The patch that this binder covered was mostly helical, with an uncharged middle of threonines, alanines and larger hydrophobic residues, flanked by aspartates and glutamates. It belonged to a DUF1890 domain-containing protein from Methanocorpusculaceae, and the binder was a 93-residue helical minibinder. Every structure and outcome here was computed, and nothing was measured.

Target sequence: MGEVLILIGCPQIPVQSPLVLYIADFLQDAGHHPIVAANPSAKQLIKTSDPKSHYVSEYKDVEKAIGELADGTIEYPLIISLIHNDAGLTYTATTSAVAPKALLVSVLFGEHAYDLAEEIEYPTEKVVAPVTHNTRPLLIKLDEVLEWAVLKI

Starting binder: SRQRPIRKEFREILVPIFLQKFEVQKMRKEGTVTMKDVEDFLDFGRKNLGLALEYRRQGPPVYSAPALELVEDMIRVSREIISLAHQARKEIN

Backbone model:
């Protein structure tokens, strides 16, 4: 059992919250503890959908979580980053640089998902679909990558 | 589009700014900050703040809204570095 960090962006794209809950559920079923790094708005939106904290019981501020990686306070064997804009690319690039030993999975979604994925220059596994509301186009690819990732760690 | 290379360039500027913020925080936690380090942090923060303020001054239509959002992050984090450096100075001796 290990801790897995899920980095998320602002809640601008509706599919993000259900994706977070799906990933958290998968990780718990695999015997891991999910920790969600989110800004306050994204956190509150997830908590609205998970009011009893069945899926996510532990949250951190995004930049605090990255800082803790940078100063060695904590290490994660797996980091899953949800990316829908330039800020997400920036946070994930920074995370890759300060936590080079972690297995990194980048989940790219939203209208510009393919463009964002093309611009990634750090080593990462990628799950890419230009969806804004519906998780289903992502789920087959996501399941395969998540199964691989938890076996690798 | 022409804006994608600009946003890529701005992300390449912003990542090192974040890395410097986290390095200052780490060194403060470890108690290893010297006066030379403070000077270096201030130089870095002030240089990047000046650059970012110039990008913001040029503004639209030179830079798109997404590009200017990156510029706002550059400004914010550069100011944080400067503030952290001032705090680190107070902690020496």
């Amino acid at each position: 059992m290990g801790e897995v960090l899920i980095l998320i962006g602002c809640p601008q794209i509706p599919v993000q919250s259900p994706l977070v809950l799906y990933i958290a559920d998968f990780l718990q079923d695999a015997g891991h503890h999910p920790i969600v790094a989110a800004n306050p708005s994204a956190k509150q939106l997830i908590k609205t959908s998970d009011p009893k904290s069945h899926y996510v019981s532990e949250y951190k501020d995004v930049e605090k979580a990255i800082g803790e990686l940078a100063d060695g306070t904590i290490e994660y064997p797996l980091i899953i980053s949800l990316i829908h804009n330039d800020a997400g690319l920036t946070y994930t690039a920074t995370t890759s640089a300060v936590a080079p030993k972690a297995l990194l999975v980048s989940v790219l979604f939203g209208e510009h998902a393919y463009d964002l994925a093309e611009e990634i220059e750090y080593p990462t596994e990628k799950v890419v679909a230009p969806v804004t509301h519906n998780t289903r186009p992502l789920l087959i690819k996501l399941d395969e990558v998540l199964e691989w990732a938890v076996l690798k760690i | 589009s022409r804006q994608r290379p600009i946003r890529k360039e701005f992300r390449e500027i912003l990542v090192p700014i974040f890395l410097q913020k986290f390095e200052v925080q780490k060194m403060r936690k470890e108690g290893t900050v010297t006066m030379k380090d403070v000077e270096d942090f201030l130089d870095f923060g002030r240089k990047n703040l000046g650059l970012a303020l110039e990008y913001r001054r040029q503004g639209p239509p030179v830079y798109s809204a997404p590009a200017l959002e990156l510029v706002e992050d550059m400004i914010r984090v550069s100011r944080e570095i400067i503030s952290l450096a001032h705090q680190a100075r107070k902690e020496i001796n």

The binder's first helix lay across the patch, with help from its third. Each round made substitutions in the baseline, the best design so far, and was compared with it.

In the first round, as a result of Glu12Tyr/Lys21Asn/Phe22Tyr, much of the predicted affinity was lost. In the baseline's first helix, Glu12 sat near the target's like-charged Glu121, Lys21 formed a salt bridge with Glu63, and Phe22 rested against Glu63, Ile66, Gly67, Ala70 and Thr94. The variant could not be placed reliably, so the blame could not be divided.

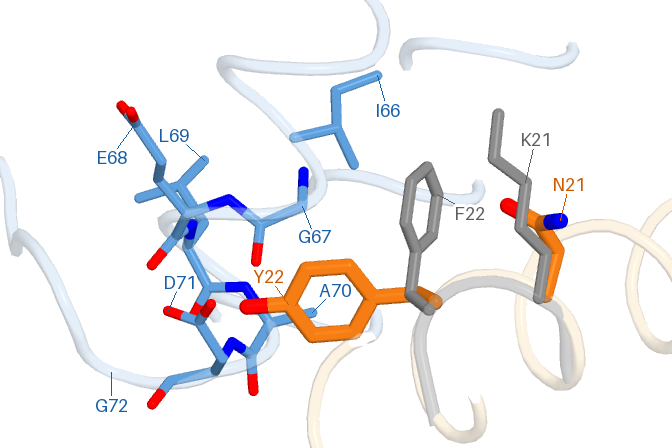
Phe22Tyr and Lys21Asn laid onto the earlier pose near the target's Ile66, Gly67, Ala70 and Asp71, with old side chains gray, new ones orange and target residues blue. The close-ups each come from a single predicted structure, whose polar contacts are dashed; some don't hold up in repeat predictions, and the text doesn't count them.

Predicted affinity following Val15Ala decreased sharply against the baseline. Val15, in the first helix, had leaned on the target's Thr90, and with alanine no dependable pose emerged. Losing just two methyl groups may have left a gap in a close fit.

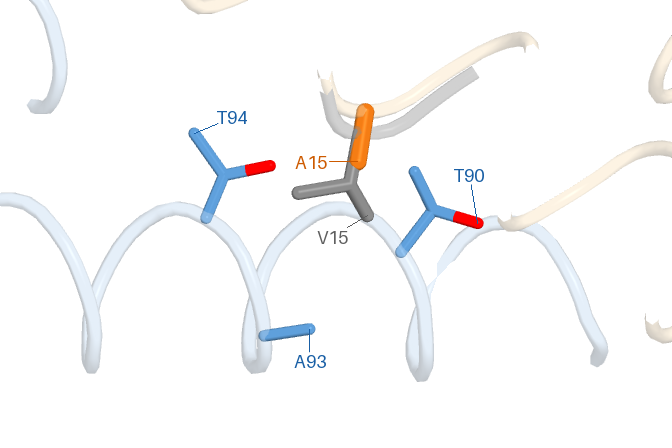
Val15Ala beside the target's Thr90, Ala93 and Thr94.

Due to Lys26Arg, the modelled interaction was neither reinforced nor undermined. Both side chains lay against the target's Asp71, and both are long and positive, which probably made them interchangeable here. The baseline kept lysine.

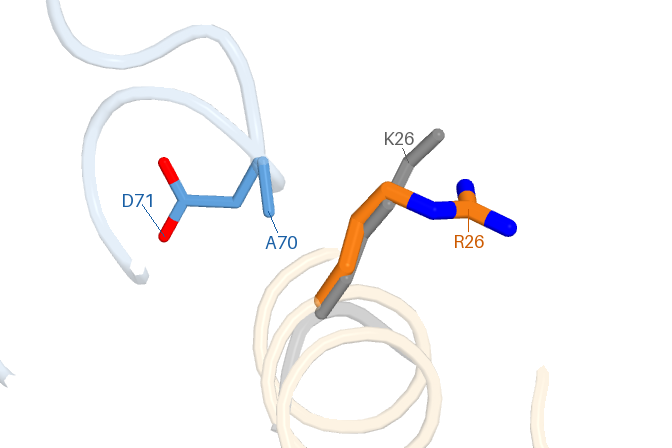
Lys26Arg beside the target's Ala70 and Asp71.

As a result of Lys8Arg/Arg11Ala/Lys29Tyr, a great deal of predicted affinity was lost. Lys8 had paired with the target's Glu121. Arg11 had bridged Asp86 and Glu119 while touching Leu89, and Lys29 had paired with Asp71 and hydrogen-bonded to Thr73.

The binder now adopted a different pose. Ala11 met the target's Tyr22, Arg8 only grazed the surface, and Tyr29 found no lasting partner. Removing positive charge may have loosened the original placement, though no substitution was isolated.

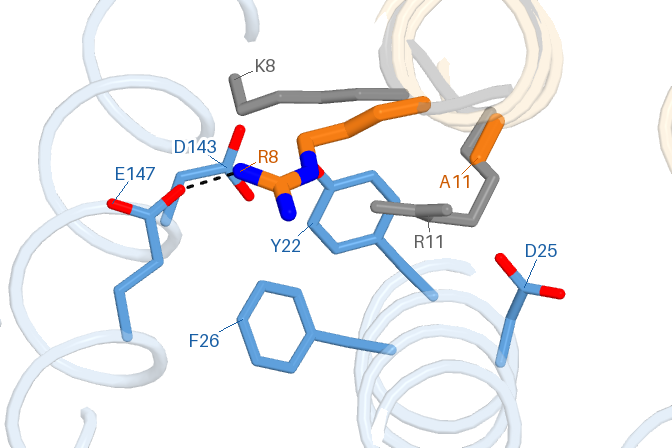
Arg11Ala and Lys8Arg, with the old binder laid onto the new pose, near the target's Tyr22, Phe26 and Asp143.

In round five, predicted affinity following Phe22Tyr alone decreased. The new ring still covered the target's Ile66, Gly67, Ala70 and Thr94 but no longer packed against Glu63, and the binder's Leu19 lost touch with Thr94. The added hydroxyl may have nudged the ring out of a snug, largely nonpolar seat.

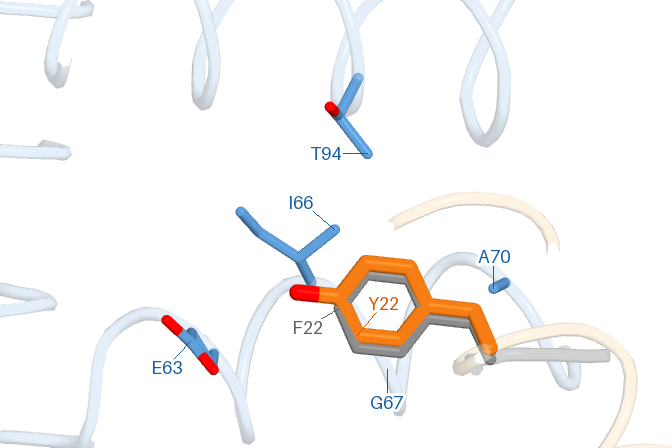
Phe22Tyr among the target's Glu63, Ile66, Gly67, Ala70 and Thr94.

Due to Arg11Glu, the modelled interaction was severely undermined. Glutamate still touched the target's Asp86 and Leu89, but it put negative charge beside Asp86 and Glu119, arginine's former salt-bridge partners. The binder's Arg4 also lost its hold on Asp115 and Glu118. Since the local packing survived, charge was the likely cause.

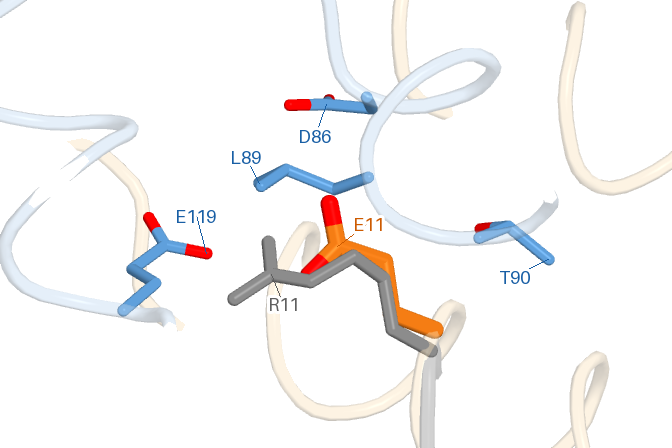
Arg11Glu near the target's Asp86, Leu89, Thr90 and Glu119.

As a result of Arg11Asp/Lys26Leu/Pro66Arg, predicted affinity was lost by a wide margin. The binder moved to another pose, in which Asp11 had no stable partner and Leu26 had left the target's Asp71 for Pro14. Position 66, in the third helix, went from brushing Asp86 to lying against the target's His54 and hydrogen-bonding to its backbone. An acid at position 11 was again a plausible culprit, although it did not come alone.

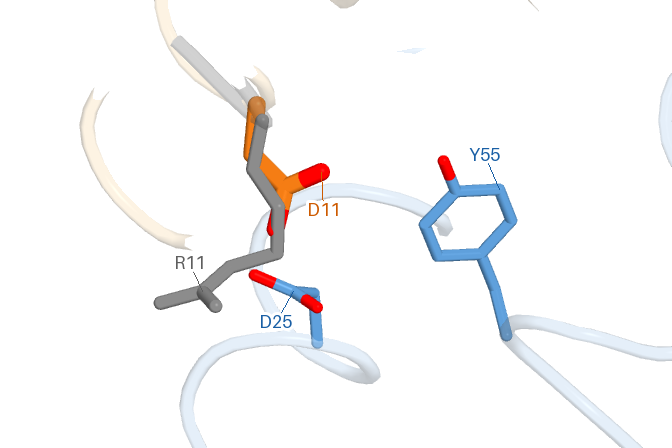
Arg11Asp, with the old binder laid onto the new pose, near the target's Asp25 and Tyr55.

Predicted affinity following Phe22Val decreased steeply. Valine reached the target's Gly67 and Ala70 but not Glu63, Ile66 or Thr94, and new packing between the binder's Arg11 and the target's Glu119 did not compensate. Being hydrophobic was apparently not enough. Glycine and alanine leave a low spot on a helix, which a broad ring can cover better than a short branch.

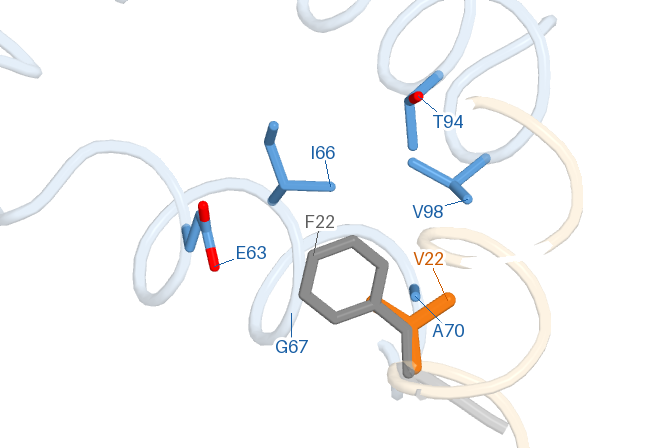
Phe22Val among the target's Glu63, Ile66, Gly67, Ala70, Thr94 and Val98.

Due to Lys8Glu/Phe22Gln/Leu70Phe, the modelled interaction was badly undermined, and no trustworthy pose was found. The substitutions reversed the charge that had paired with the target's Glu121, replaced the ring at position 22 with a polar amide, and enlarged a third-helix residue that had rested on Asp86. Any of them could have contributed.

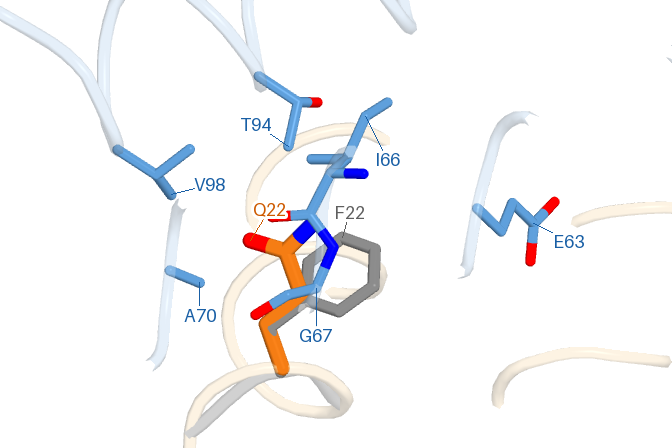
Phe22Gln laid onto the earlier pose, near the target's Glu63, Ile66, Gly67, Ala70 and Thr94.

In round ten, as a result of Arg46Asn, predicted affinity was gained. Position 46 lay in the binder's second helix, and neither residue made lasting contact with the target, so the contacts did not explain the gain. An effect on the binder's own fold was conceivable. This design became the baseline.

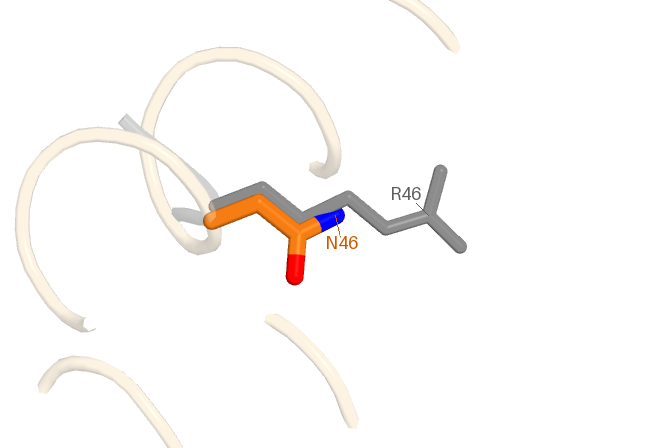
Arg46Asn, with no target residue close enough to be drawn.

Predicted affinity following Gln87Lys was maintained relative to the new baseline. Neither side chain engaged the target from this third-helix position, so the extra positive charge presumably had no acid to pair with. The substitution was not kept.

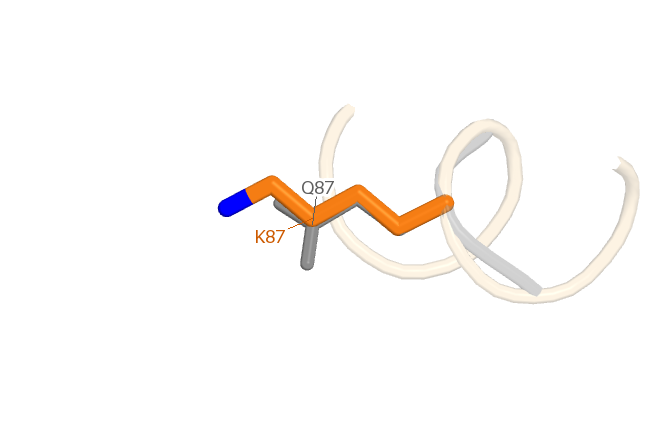
Gln87Lys, with no target residue within drawing distance.

Due to Arg76His, the modelled interaction was greatly undermined. Arg76 had reached from the third helix to form a salt bridge with the target's Glu63, whereas histidine made no persistent contact. Shorter and mostly neutral, it probably lacked both the reach and the charge for the job.

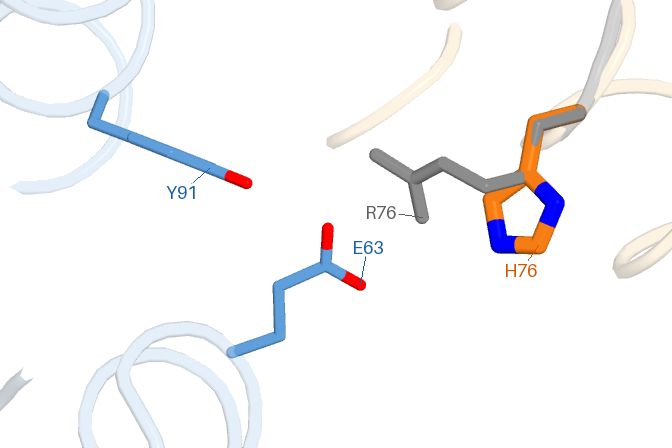
Arg76His near the target's Glu63 and Tyr91.

As a result of Leu14Phe, predicted affinity was lost on a large scale. Leu14 had packed against the target's Thr90 alongside its neighbor Val15, and the variant had no reliable pose. A rigid ring may have been too bulky where the first helix ran so close to the target.

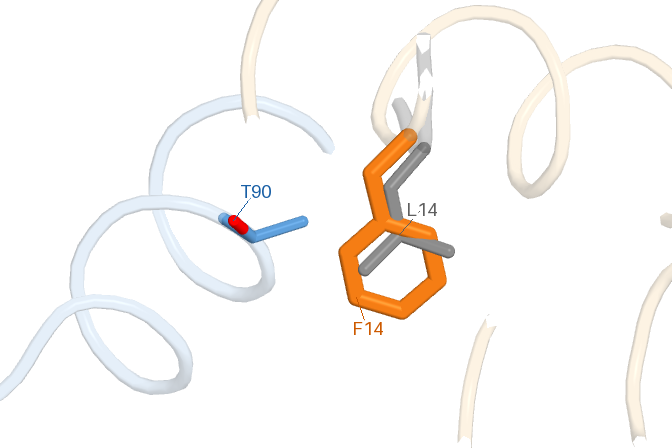
Leu14Phe beside the target's Thr90.

Predicted affinity following Arg4Lys/Glu12Met/Arg76Glu decreased drastically. Lys4 kept arginine's salt bridges to the target's Glu118 and Glu119 but not Asp115. Met12 removed the like charge near Glu121 without making a contact of its own, and Glu76 gave up the bridge to Glu63. Elsewhere, the binder's Arg7 gained a bridge to Glu119 and Leu19 slipped off Thr94. The histidine result made position 76 the leading suspect, though this round could not prove it.

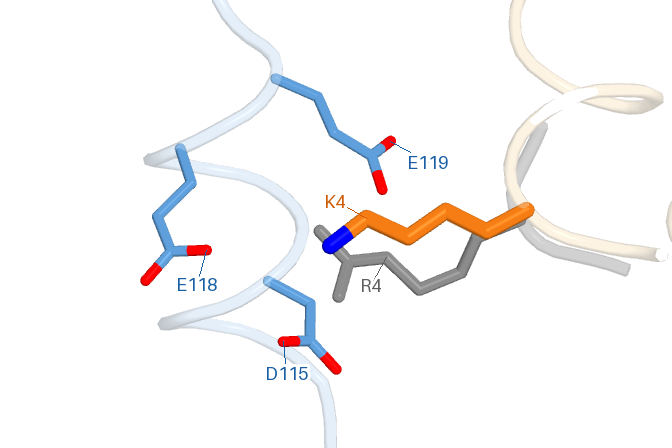
Arg4Lys near the target's Asp115, Glu118 and Glu119.

Due to Arg4Lys/Glu9Lys/Arg79Glu, the modelled interaction was reinforced. Lys4 held only the bridge to the target's Glu119, giving up Asp115 and Glu118. Position 9 in the first helix and position 79 in the third had no steady partner on the target before or after. The contacts thus offered no explanation, and no single substitution could take the credit. All three joined Arg46Asn in the baseline.

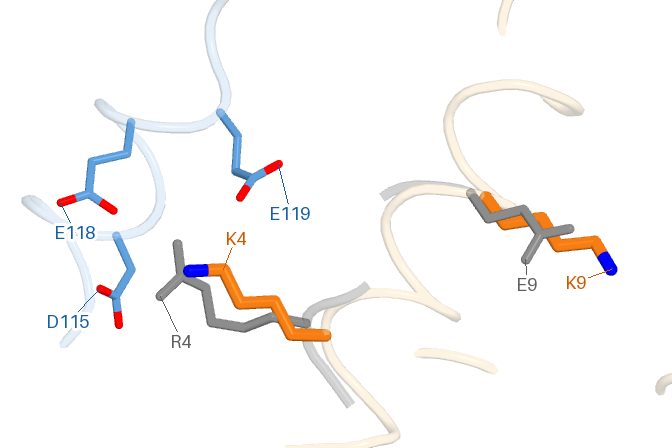
Arg4Lys and Glu9Lys, with the target's Asp115, Glu118 and Glu119.

As a result of Phe18Arg/Phe22Glu/Arg76His, much of the predicted affinity was lost. Phe18 had covered the target's Glu63, Thr90 and Tyr91. Arginine there paired with Glu63 and both touched and hydrogen-bonded to Tyr91, but left Thr90. Glu22 kept only Ile66 and Ala70 while bringing like charge near Glu63, and His76 again went without a partner. The new polar bonds apparently could not offset these losses, and Arg76His had already been costly alone.

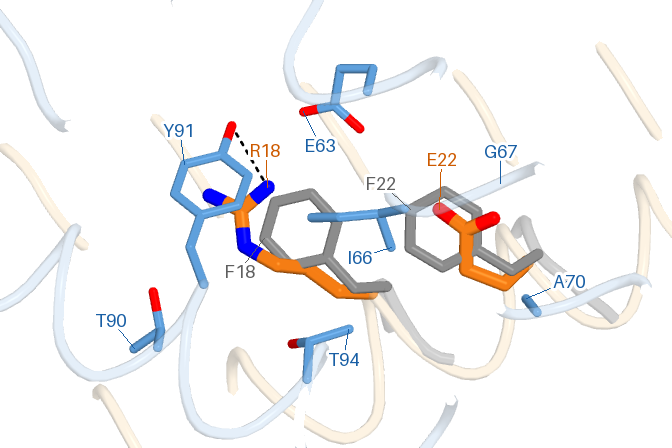
Phe22Glu and Phe18Arg among the target's Glu63, Ile66, Ala70, Thr90 and Tyr91.

Predicted affinity following Phe22Tyr, now made in the updated baseline, decreased. As in round five, tyrosine kept the target's Ile66, Gly67, Ala70 and Thr94 but lost the packing against Glu63. The repeat suggested that the preference for phenylalanine belonged to the site itself, and Phe22 stayed.

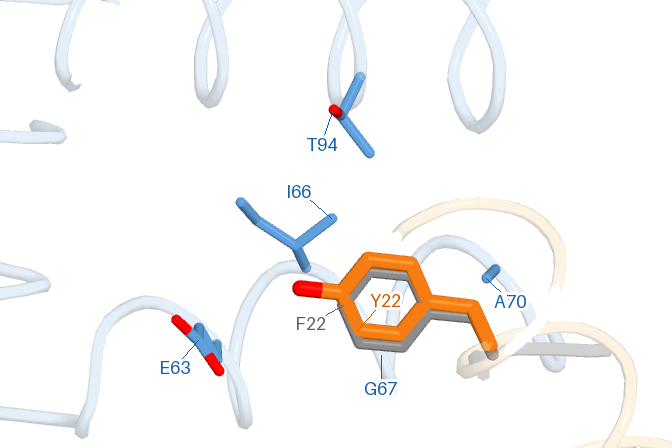
Phe22Tyr with the target's Glu63, Ile66, Gly67, Ala70 and Thr94.

The best design overall carried Arg4Lys/Glu9Lys/Arg46Asn/Arg79Glu. It had a confidently modelled interface and was predicted to bind far better than the starting design, even though its direct contacts changed only at position 4.

Final binder: SRQKPIRKKFREILVPIFLQKFEVQKMRKEGTVTMKDVEDFLDFGNKNLGLALEYRRQGPPVYSAPALELVEDMIRVSEEIISLAHQARKEIN

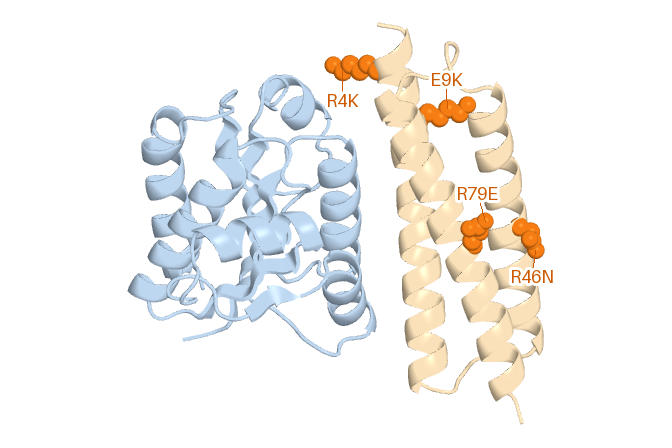
The final complex, with the target pale blue, the binder pale orange and the side chains that differ from the start as orange spheres.

Against this target, the predictions favored a closely fitted hydrophobic center on the binder's first helix. That meant Leu14 and Val15 on the target's Thr90, and Phe22 over Ile66, Gly67, Ala70 and Thr94. Phe18 and Leu19 completed this center, though neither was changed on its own.

Around it, the predictions favored long, positive side chains facing the target's acids, most clearly Arg11 at Asp86 and Glu119, and Arg76 at Glu63. The binder's Arg7, Lys8, Lys21 and Lys29 made further salt bridges whose individual worth was not established, while positions 4 and 26 appeared to accept either lysine or arginine. The changes to avoid were a ring at position 14, a smaller residue at 15, a smaller or more polar one at 22, an acid at 11, and the loss of arginine at 76. With those features preserved, positions away from the interface were worth varying, since both predicted gains included such changes.